# Editing a nanobody against 30S ribosomal protein S3Ae

Target, 30S ribosomal protein S3Ae: MAIKRKKKKEWIPIVSPEYLGKKEIGEILVDEKEKAIGRRIILSVIDVTGDYNKYYMKIGFMVTKVQDGKALLDFDSIECLRDYIARMVLRRVTRIDAIQDLKTKDGYLLRVKSIIVVYSKITRDIQRKLRSKAEEMIKNFVENSDIGNFVNSVLNDSWKNKIIKELNKIYPVRYFEFRKIEVKKRPSQ

Starting nanobody, numbered sequentially: QVQLQESGGGLVQAGGSLRLSCAASGHISSIGSMGWFRQAPGKEREFVGAIRLSRGRTSYADSVKDRFTISRDNAKNTVYLEMNNLKPEDTAVYYCAAEVYRLEGGQLIFSQFYWGQGTQVTVSS

Computed backbone of the complex, before any changes:
Amino acid sequence: MAIKRKKKKEWIPIVSPEYLGKKEIGEILVDEKEKAIGRRIILSVIDVTGDYNKYYMKIGFMVTKVQDGKALLDFDSIECLRDYIARMVLRRVTRIDAIQDLKTKDGYLLRVKSIIVVYSKITRDIQRKLRSKAEEMIKNFVENSDIGNFVNSVLNDSWKNKIIKELNKIYPVRYFEFRKIEVKKRPSQ
Amino acid sequence: QVQLQESGGGLVQAGGSLRLSCAASGHISSIGSMGWFRQAPGKEREFVGAIRLSRGRTSYADSVKDRFTISRDNAKNTVYLEMNNLKPEDTAVYYCAAEVYRLEGGQLIFSQFYWGQGTQVTVSS
Repeated sequence: MAIKRKKKKEWIPIVSPEYLGKKEIGEILVDEKEKAIGRRIILSVIDVTGDYNKYYMKIGFMVTKVQDGKALLDFDSIECLRDYIARMVLRRVTRIDAIQDLKTKDGYLLRVKSIIVVYSKITRDIQRKLRSKAEEMIKNFVENSDIGNFVNSVLNDSWKNKIIKELNKIYPVRYFEFRKIEVKKRPSQ
Repeated sequence: QVQLQESGGGLVQAGGSLRLSCAASGHISSIGSMGWFRQAPGKEREFVGAIRLSRGRTSYADSVKDRFTISRDNAKNTVYLEMNNLKPEDTAVYYCAAEVYRLEGGQLIFSQFYWGQGTQVTVSS
């Protein structure tokens, strides 16, 4: 019976996607480099982008390739921290949620969860108008974007700011946020 | 769990100085960075500065660069914010914050930001 030596684990770099600068943003511990494929890694947005005002967001990646001893990442998720979302709804407010399964131009199927928070009492008719407007805008943004443009537009608040502006025309909103986005299916590669 | 305790806030005249302290306790080995945010009434919480605990790199918001300095006690789990040449615009509640990561199955996972209860800094003109 042959005695097999136990392989020592090694740290390999993880590299952000090209649309996020293709930078080494951390390391993962692996037994064998190819076994890294399919692993999910969750980092603070601060550690990926350097934007300290995103202290309330985490971003997830999946290892899709191992190349030159490095784990190459693709976008997997964005999520607001639970404590941040909980603070938005502490007082008497109306919370409006939307959940949409949407496909990017380049074939990513995303589940996009968004939240609208409005002070006090509003009619159900106004709630429906706010939700419908947000859903319409989000659908148009996602369907006309590649994954890289989508991710960067969420991280730099460009879509959030446009949505808030349009919602305010219907009724003043306190908050709008992409509270969670997750990749449900990647395009075939 | 991580707990953070701030101290050192107070009232100071413009041009003056204050030193804030933040002591960390609990599962401190999981802390990747510590830092400071501030929130003035009616405004959003904004970044002030942070230090990465592994190598001691510091980062600062542009509005406080060259006036504020973050340091840590080598032997303790305490981070300091030295605030010099204070301006009335620096008036806010200052919060200590810690980025917490953990290893699960060999994967590094951002868990949470932990916050202190805050300490008031008031700069009179």

Nothing here comes from a binding experiment; every structure and outcome is predicted.

## Step 1: S59N/Y101N/G106A/L108P

The binder's Ser59 (CDR2) rests against target Tyr52. In CDR3, Tyr101 contacts target Leu43 and hydrogen-bonds to Ser44 and Asp47, while Gly106 and Leu108 only graze the target's strands.

The variant is expected to be a weaker binder, so the starting design remains the template. No reliable pose emerges. Losing Tyr101's bonds or stiffening the loop with proline could be responsible.

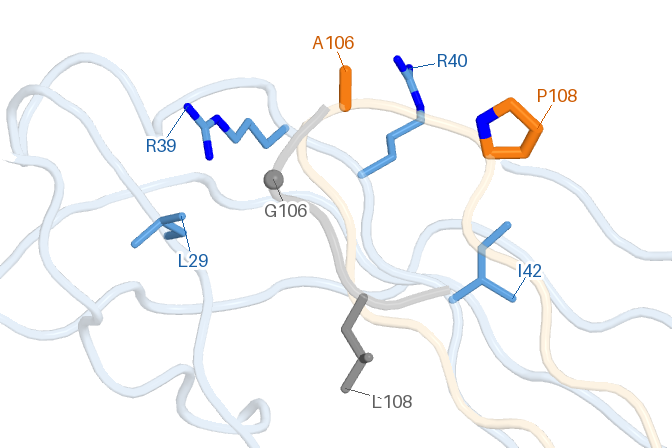
G106A/L108P laid onto the earlier pose near target Leu29, Arg39, Arg40 and Ile42, with old side chains gray, new ones orange and target residues blue. These views use one predicted model apiece and draw its polar contacts as dashes; the discussion ignores those that don't recur across predictions.

## Step 2: L108Y/S111T

Both edits fall in CDR3, where Leu108 brushes target Ile41, Ile42 and Leu43, and Ser111 brushes target Leu81.

A stronger binder is expected, and this becomes the template. Tyr108 lies against target Trp11, while Thr111 stays in light contact. The meeting of aromatic rings is the likelier benefit, though neither edit is tried alone.

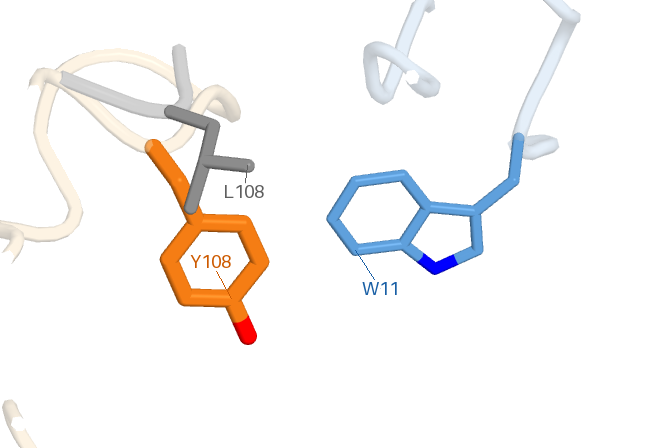
L108Y beside target Trp11.

## Step 3: S33D

The binder's Ser33, in CDR1, has no lasting contact with the target.

With aspartate, the nanobody is expected to be a stronger binder, and the edit is kept. Asp33 hydrogen-bonds to target Tyr52, and binder Gln107 gains a bond to target Arg39. These gains apparently outweigh having a negative charge near target Asp47.

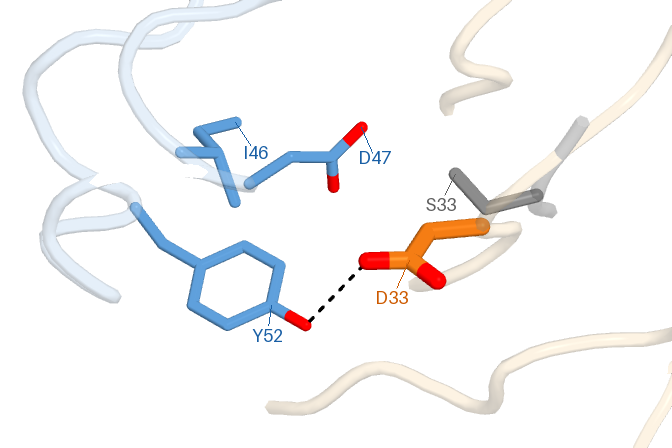
S33D with target Ile46, Asp47 and Tyr52.

## Step 4: A50G/G105D/G106P/I109N

Ala50 in CDR2 touches target Tyr52. In CDR3, the backbones of Gly105 and Gly106 hydrogen-bond to target Arg39, Gly106 also pairs with the backbone of target Leu29, and Ile109 lies against target Ile42.

This design is expected to be a much weaker binder and is dropped. It has no dependable pose. Proline lacks the backbone NH that glycine can donate, and asparagine suits a hydrophobic neighbor poorly, but the causes cannot be separated.

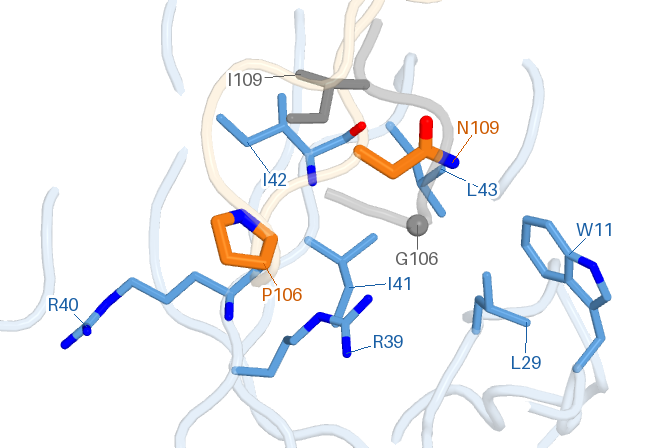
G106P/I109N laid onto the earlier pose near target Leu29, Arg39 and Ile42.

## Step 5: S54K/E99R

Ser54 in CDR2 makes no stable contact. Glu99 in CDR3 hydrogen-bonds to target Ser44 but sits near the similarly charged target Asp47.

The pair is expected to make a stronger binder and joins the template. Arg99 keeps the Ser44 bond, leans on target Ile46 and takes over a salt bridge to Asp47 from binder Arg52. Lys54 stays free, so turning repulsion into attraction at 99 probably explains the gain.

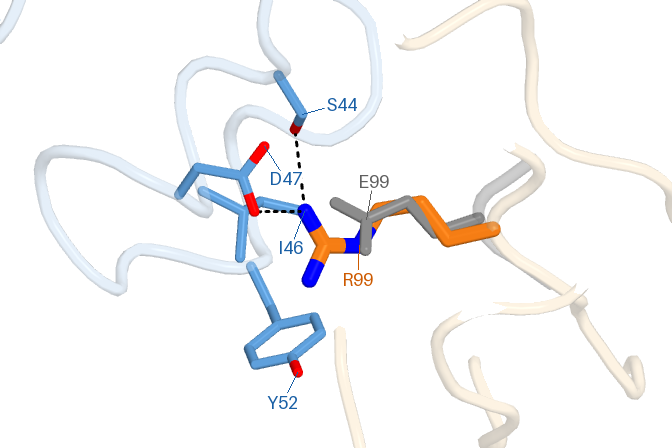
E99R with target Ser44, Ile46, Asp47 and Tyr52.

## Step 6: Y101R/F113Y

In CDR3, Tyr101 hydrogen-bonds to target Asp47, and Phe113 sits against target Ile46 and Tyr55.

Both edits are carried forward, as the result is expected to be a stronger binder. Tyr113 keeps the same partners and Arg101 has no steady one, so their contacts do not explain it. Elsewhere, binder Arg52 regains its bridge to target Asp47 and binder Leu103 reaches target Trp11, although binder Asp33 loses its bond to target Tyr52.

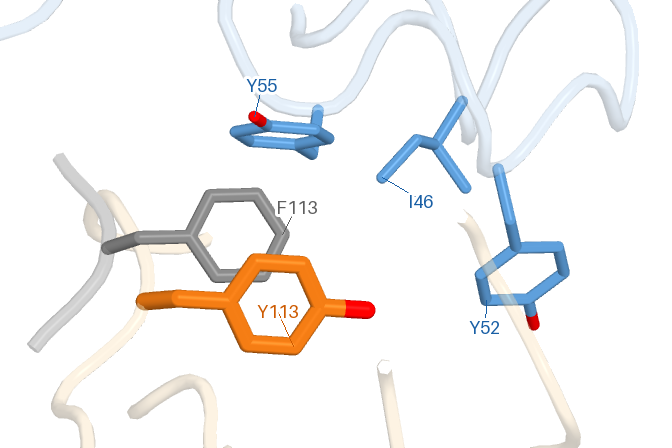
F113Y with target Ile46, Tyr52 and Tyr55.

## Step 7: A50Y/S59F

These CDR2 positions both face target Tyr52, Ala50 closely and Ser59 loosely.

The expectation is a much weaker binder, and the template stands. Both new rings contact target Tyr52, and Tyr50 hydrogen-bonds to it, while binder Gln112 leaves target Leu81. The added contacts do not account for the decline; crowding is one possibility.

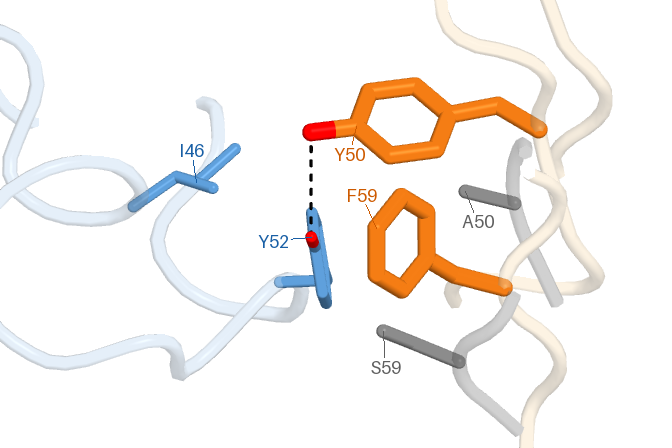
A50Y/S59F with target Ile46 and Tyr52.

## Step 8: G106D

Gly106 in CDR3 forms a backbone hydrogen bond with the main chain of target Leu29.

This edit alone is expected to give a much weaker binder and is rejected. Asp106 touches Leu29 and forms a salt bridge with target Arg39, but the backbone bond disappears. In this pose, the close approach that glycine allows seems worth more than a charge pair.

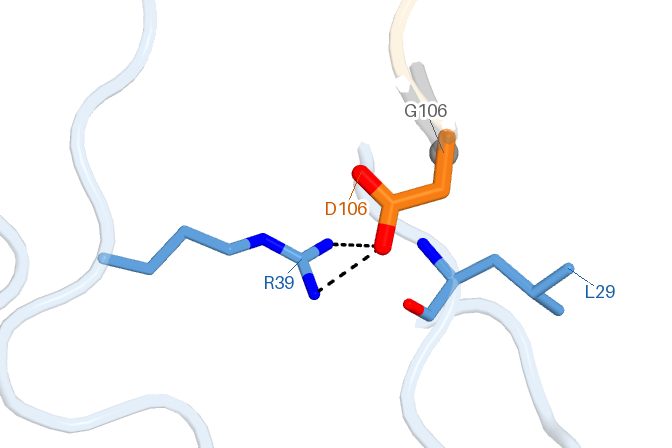
G106D with target Leu29 and Arg39.

## Step 9: G32V/R52K/Q107G/Y113I

Gly32 in CDR1 has no regular partner, and Arg52 in CDR2 bridges to target Asp47. In CDR3, Gln107 skims target Trp11 and nearby strands, and Tyr113 contacts target Ile46 and Tyr55.

Together these are expected to yield a stronger binder, the new template. The pose shifts, and Gly107 replaces Gly106 as the backbone partner of target Leu29. Val32 stays free, Lys52 gives up the salt bridge, and Ile113 retains target Tyr55. Binder Asp33 bonds to target Tyr52 again, while binder Tyr108 moves from target Trp11 to Ile28, Ile41 and Leu43. The loop may fit better, but no individual edit can be credited.

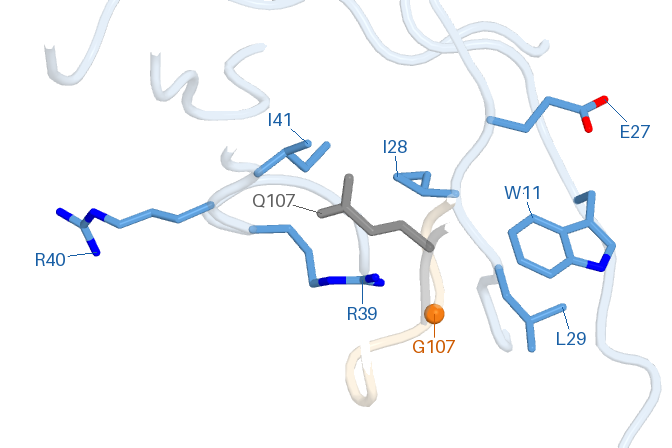
Q107G with target Trp11, Ile28, Leu29 and Arg39.

## Step 10: G107D/Y108W

In CDR3, Gly107 pairs with target Leu29. Tyr108 nestles against target Ile28, Ile41 and Leu43 and hydrogen-bonds to the backbone of Ile42.

Expected to be a weaker binder, the variant is set aside. Asp107 only grazes target Arg39, Trp108 finds no steady contact, and binder Ile109 and Thr111 lose target Trp11 and Asp47, respectively. Extra bulk may unseat the loop.

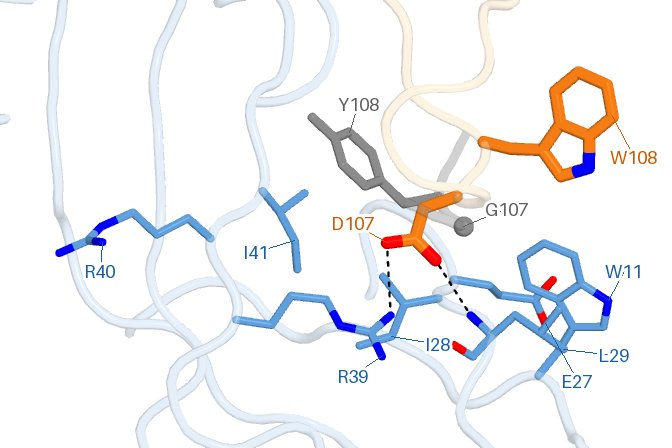
G107D/Y108W with target Ile28, Leu29, Arg39 and Ile41.

## Step 11: S30N

Ser30 in CDR1 makes no sustained contact with the target.

The variant is expected to be about as strong a binder as the template, which stays. Asn30 is also unengaged, probably explaining the indifference, although binder Ile113 slips off target Tyr55.

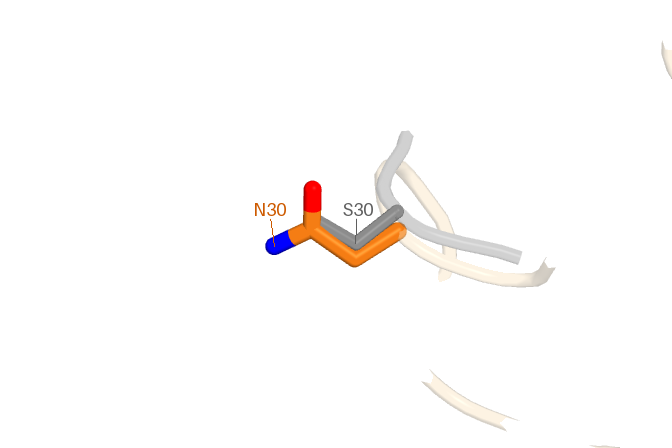
S30N, with no target residue close enough to draw.

## Step 12: E104S/G106D

In CDR3, Glu104 has no stable partner, and Gly106 now hydrogen-bonds through its backbone to target Arg39.

A comparable binder is expected, and neither edit is adopted. Ser104 remains free, and Asp106 preserves the Arg39 bond. Unlike in step 8, position 106 no longer pairs with target Leu29, which may be why it tolerates aspartate.

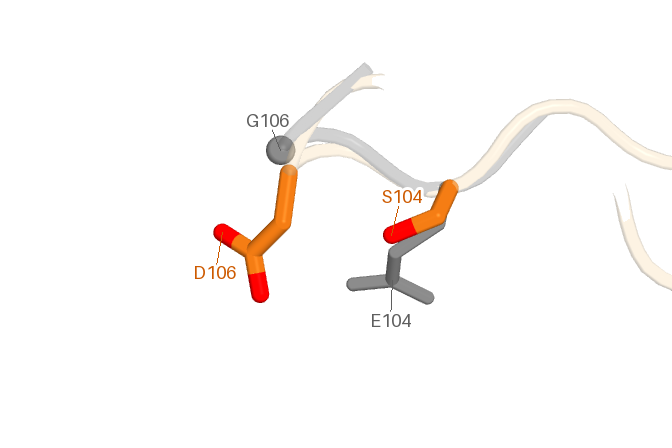
E104S/G106D, with no target residue within drawing range.

## Step 13: D33I/G107T

The binder's Asp33 touches and hydrogen-bonds to target Tyr52, while Gly107 holds the backbone of target Leu29.

These edits are expected to produce a much weaker binder and are discarded. Ile33 still touches Tyr52, but its side chain cannot hydrogen-bond. Thr107 loses Leu29, and binder Tyr108 leaves target Ile28 and Ile41. Branched threonine plausibly disturbs the loop, though either edit could contribute.

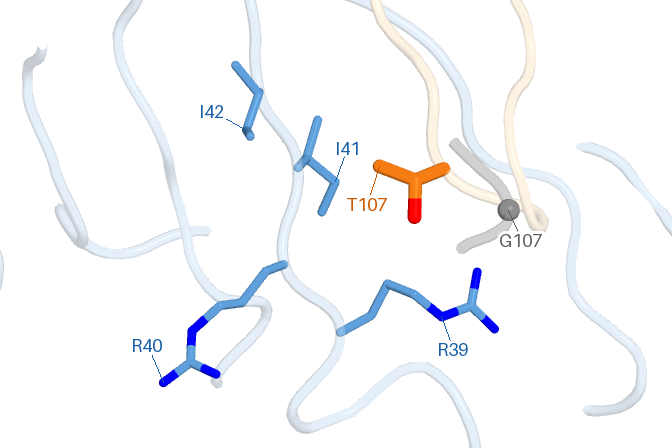
G107T near target Arg39, Arg40, Ile41 and Ile42, with the old binder laid onto the new pose.

## Step 14: G106D

The binder's Gly106, whose backbone bonds to target Arg39, is now edited alone.

The result is expected to be neither a stronger nor a weaker binder, leaving the template unchanged. Asp106 keeps that bond, so the tolerance in step 12 does not require E104S. The cost of an edit evidently depends on the pose.

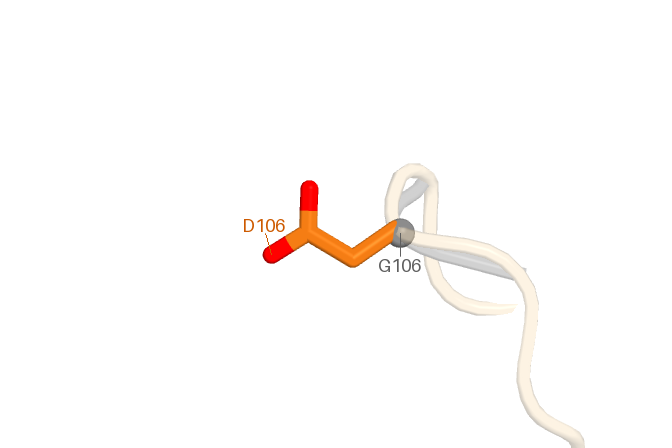
G106D, with no target residue near enough to show.

## Step 15: D33G/A50Y/L103K/Y108Q

The binder's Asp33 and Ala50 meet target Tyr52, Leu103 in CDR3 rests on target Trp11, and Tyr108 covers target Ile28, Ile41 and Leu43.

This combination is expected to be a weaker binder and is not kept. Tyr50 still touches target Tyr52, but Gly33 lets go, and Lys103 hardly reaches Trp11. Gln108 retains target Ile41 and the bond to Ile42's backbone, losing Ile28 and Leu43. Reduced hydrophobic contact is probably part of the cost.

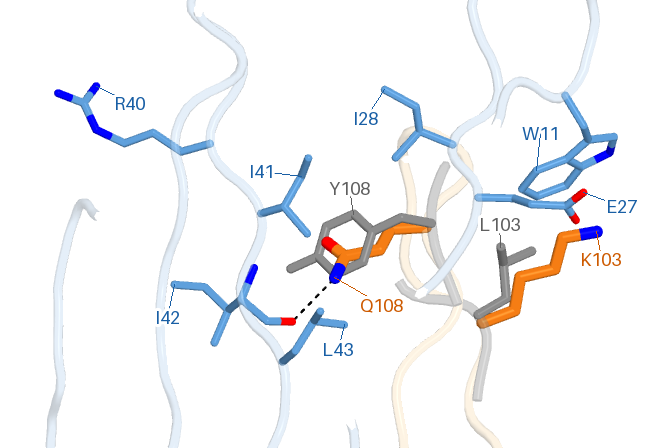
L103K/Y108Q with target Trp11, Ile28, Ile41, Ile42 and Leu43.

## Step 16: Y108N/I113M

In CDR3, Tyr108 occupies the target's hydrophobic patch around Ile41, and Ile113 contacts target Tyr55.

The template is retained, since a weaker binder is expected. Met113 keeps Tyr55, but Asn108 only skims the strands, and binder Thr111 loses its backbone bond to target Asp47. Asparagine is likely too short and polar to replace the ring.

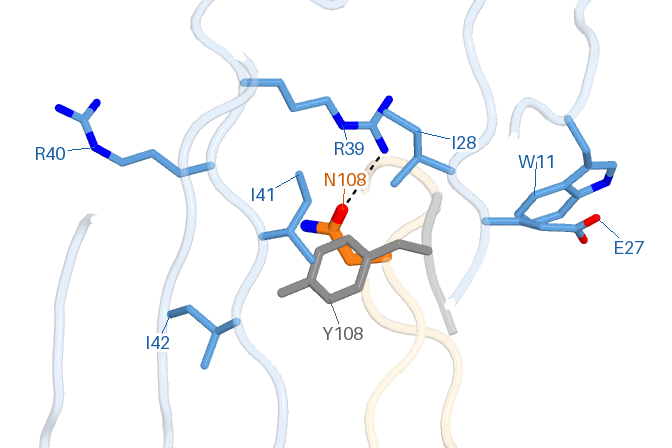
Y108N with target Ile28, Arg39, Ile41 and Ile42.

## Step 17: R99N/L103P

In CDR3, Arg99 lies along target Ile46 and bridges to Asp47, while Leu103 contacts target Trp11.

Here the nanobody is expected to be a weaker binder, and both edits are dropped. Asn99 scarcely reaches either partner, and Pro103 leaves Trp11. Binder Ile113 picks up target Ile46, apparently too little to offset the lost charge pair and packing.

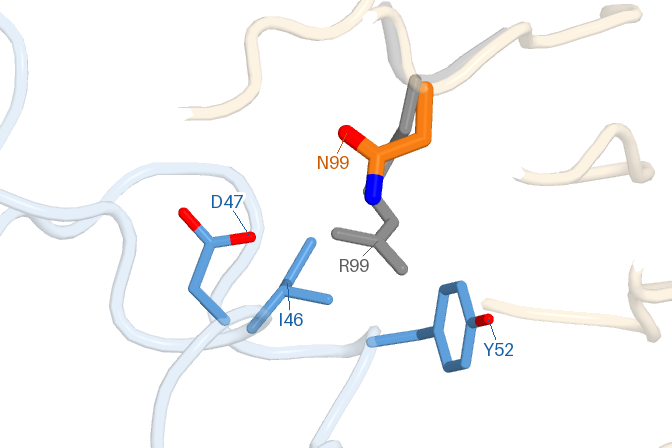
R99N with target Ile46, Asp47 and Tyr52.

## Step 18: D33S/R99K/G106E/G107S

The binder's Asp33 bonds to target Tyr52, and Arg99 engages target Ile46 and Asp47. Gly106 and Gly107 bond through their backbones to target Arg39 and Leu29, respectively.

A much weaker binder is expected, so the template stays. Lys99 keeps the salt bridge without Ile46, Glu106 bridges to target Lys9, and Ser107 touches target Arg39. However, Ser33 disengages, the Leu29 pairing goes, and binder Tyr108 loses target Ile28, Ile41 and Ile42. Salt bridges seemingly cannot make up for the disrupted loop fit.

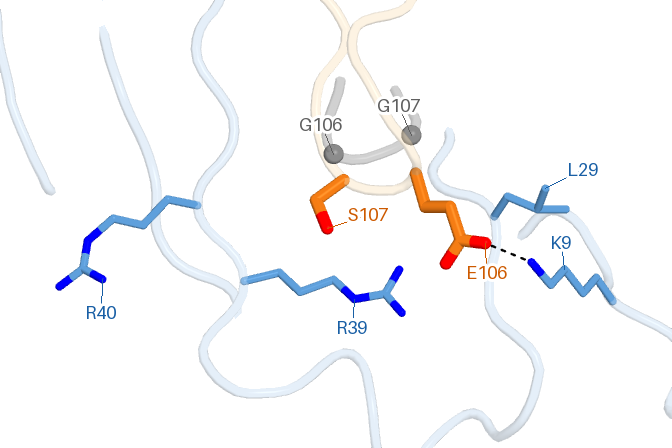
G106E/G107S near target Lys9, Leu29, Arg39 and Arg40, with the old binder laid onto the new pose.

## What the predictions favor

The best design comes from step 9. It has a confidently modelled interface and is expected to be a much stronger binder than the start.

Final sequence: QVQLQESGGGLVQAGGSLRLSCAASGHISSIVDMGWFRQAPGKEREFVGAIKLKRGRTSYADSVKDRFTISRDNAKNTVYLEMNNLKPEDTAVYYCAARVRRLEGGGYIFTQIYWGQGTQVTVSS

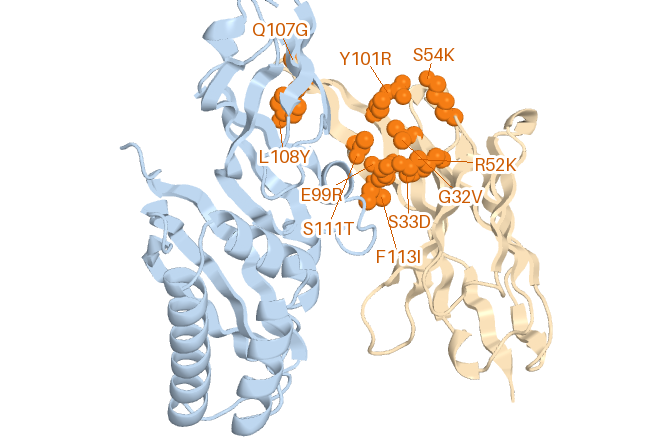
The whole final complex, target pale blue and binder pale orange, with side chains that differ from the start as orange spheres.

Along the target's strands, the predictions favor a close-fitting CDR3: Gly107 pairing with Leu29's backbone, Tyr108 covering Ile28, Ile41 and Leu43 while bonding to Ile42, and hydrophobic Leu103 and Ile109 against Trp11. Target Asp47 suits a long, positive side chain at binder position 99, supported by hydrogen bonds from Thr111.

Target Tyr52 is best served by a hydrogen-bonding Asp33 and a small Ala50, beside the binder's framework Phe37 and Phe47. Target Tyr55 meets binder Phe37, Arg45, Ile113 and Trp115.

The predictions argue against adding a side chain to whichever glycine pairs with target Leu29, putting bulky rings in CDR2 beside target Tyr52, or swapping binder Tyr108 for a smaller polar residue or tryptophan. Most of these lessons come from combined edits and remain inferences. Binder positions 30, 104 and, in the final pose, 106 tolerate the conservative or polar edits of steps 11, 12 and 14 without expected gain.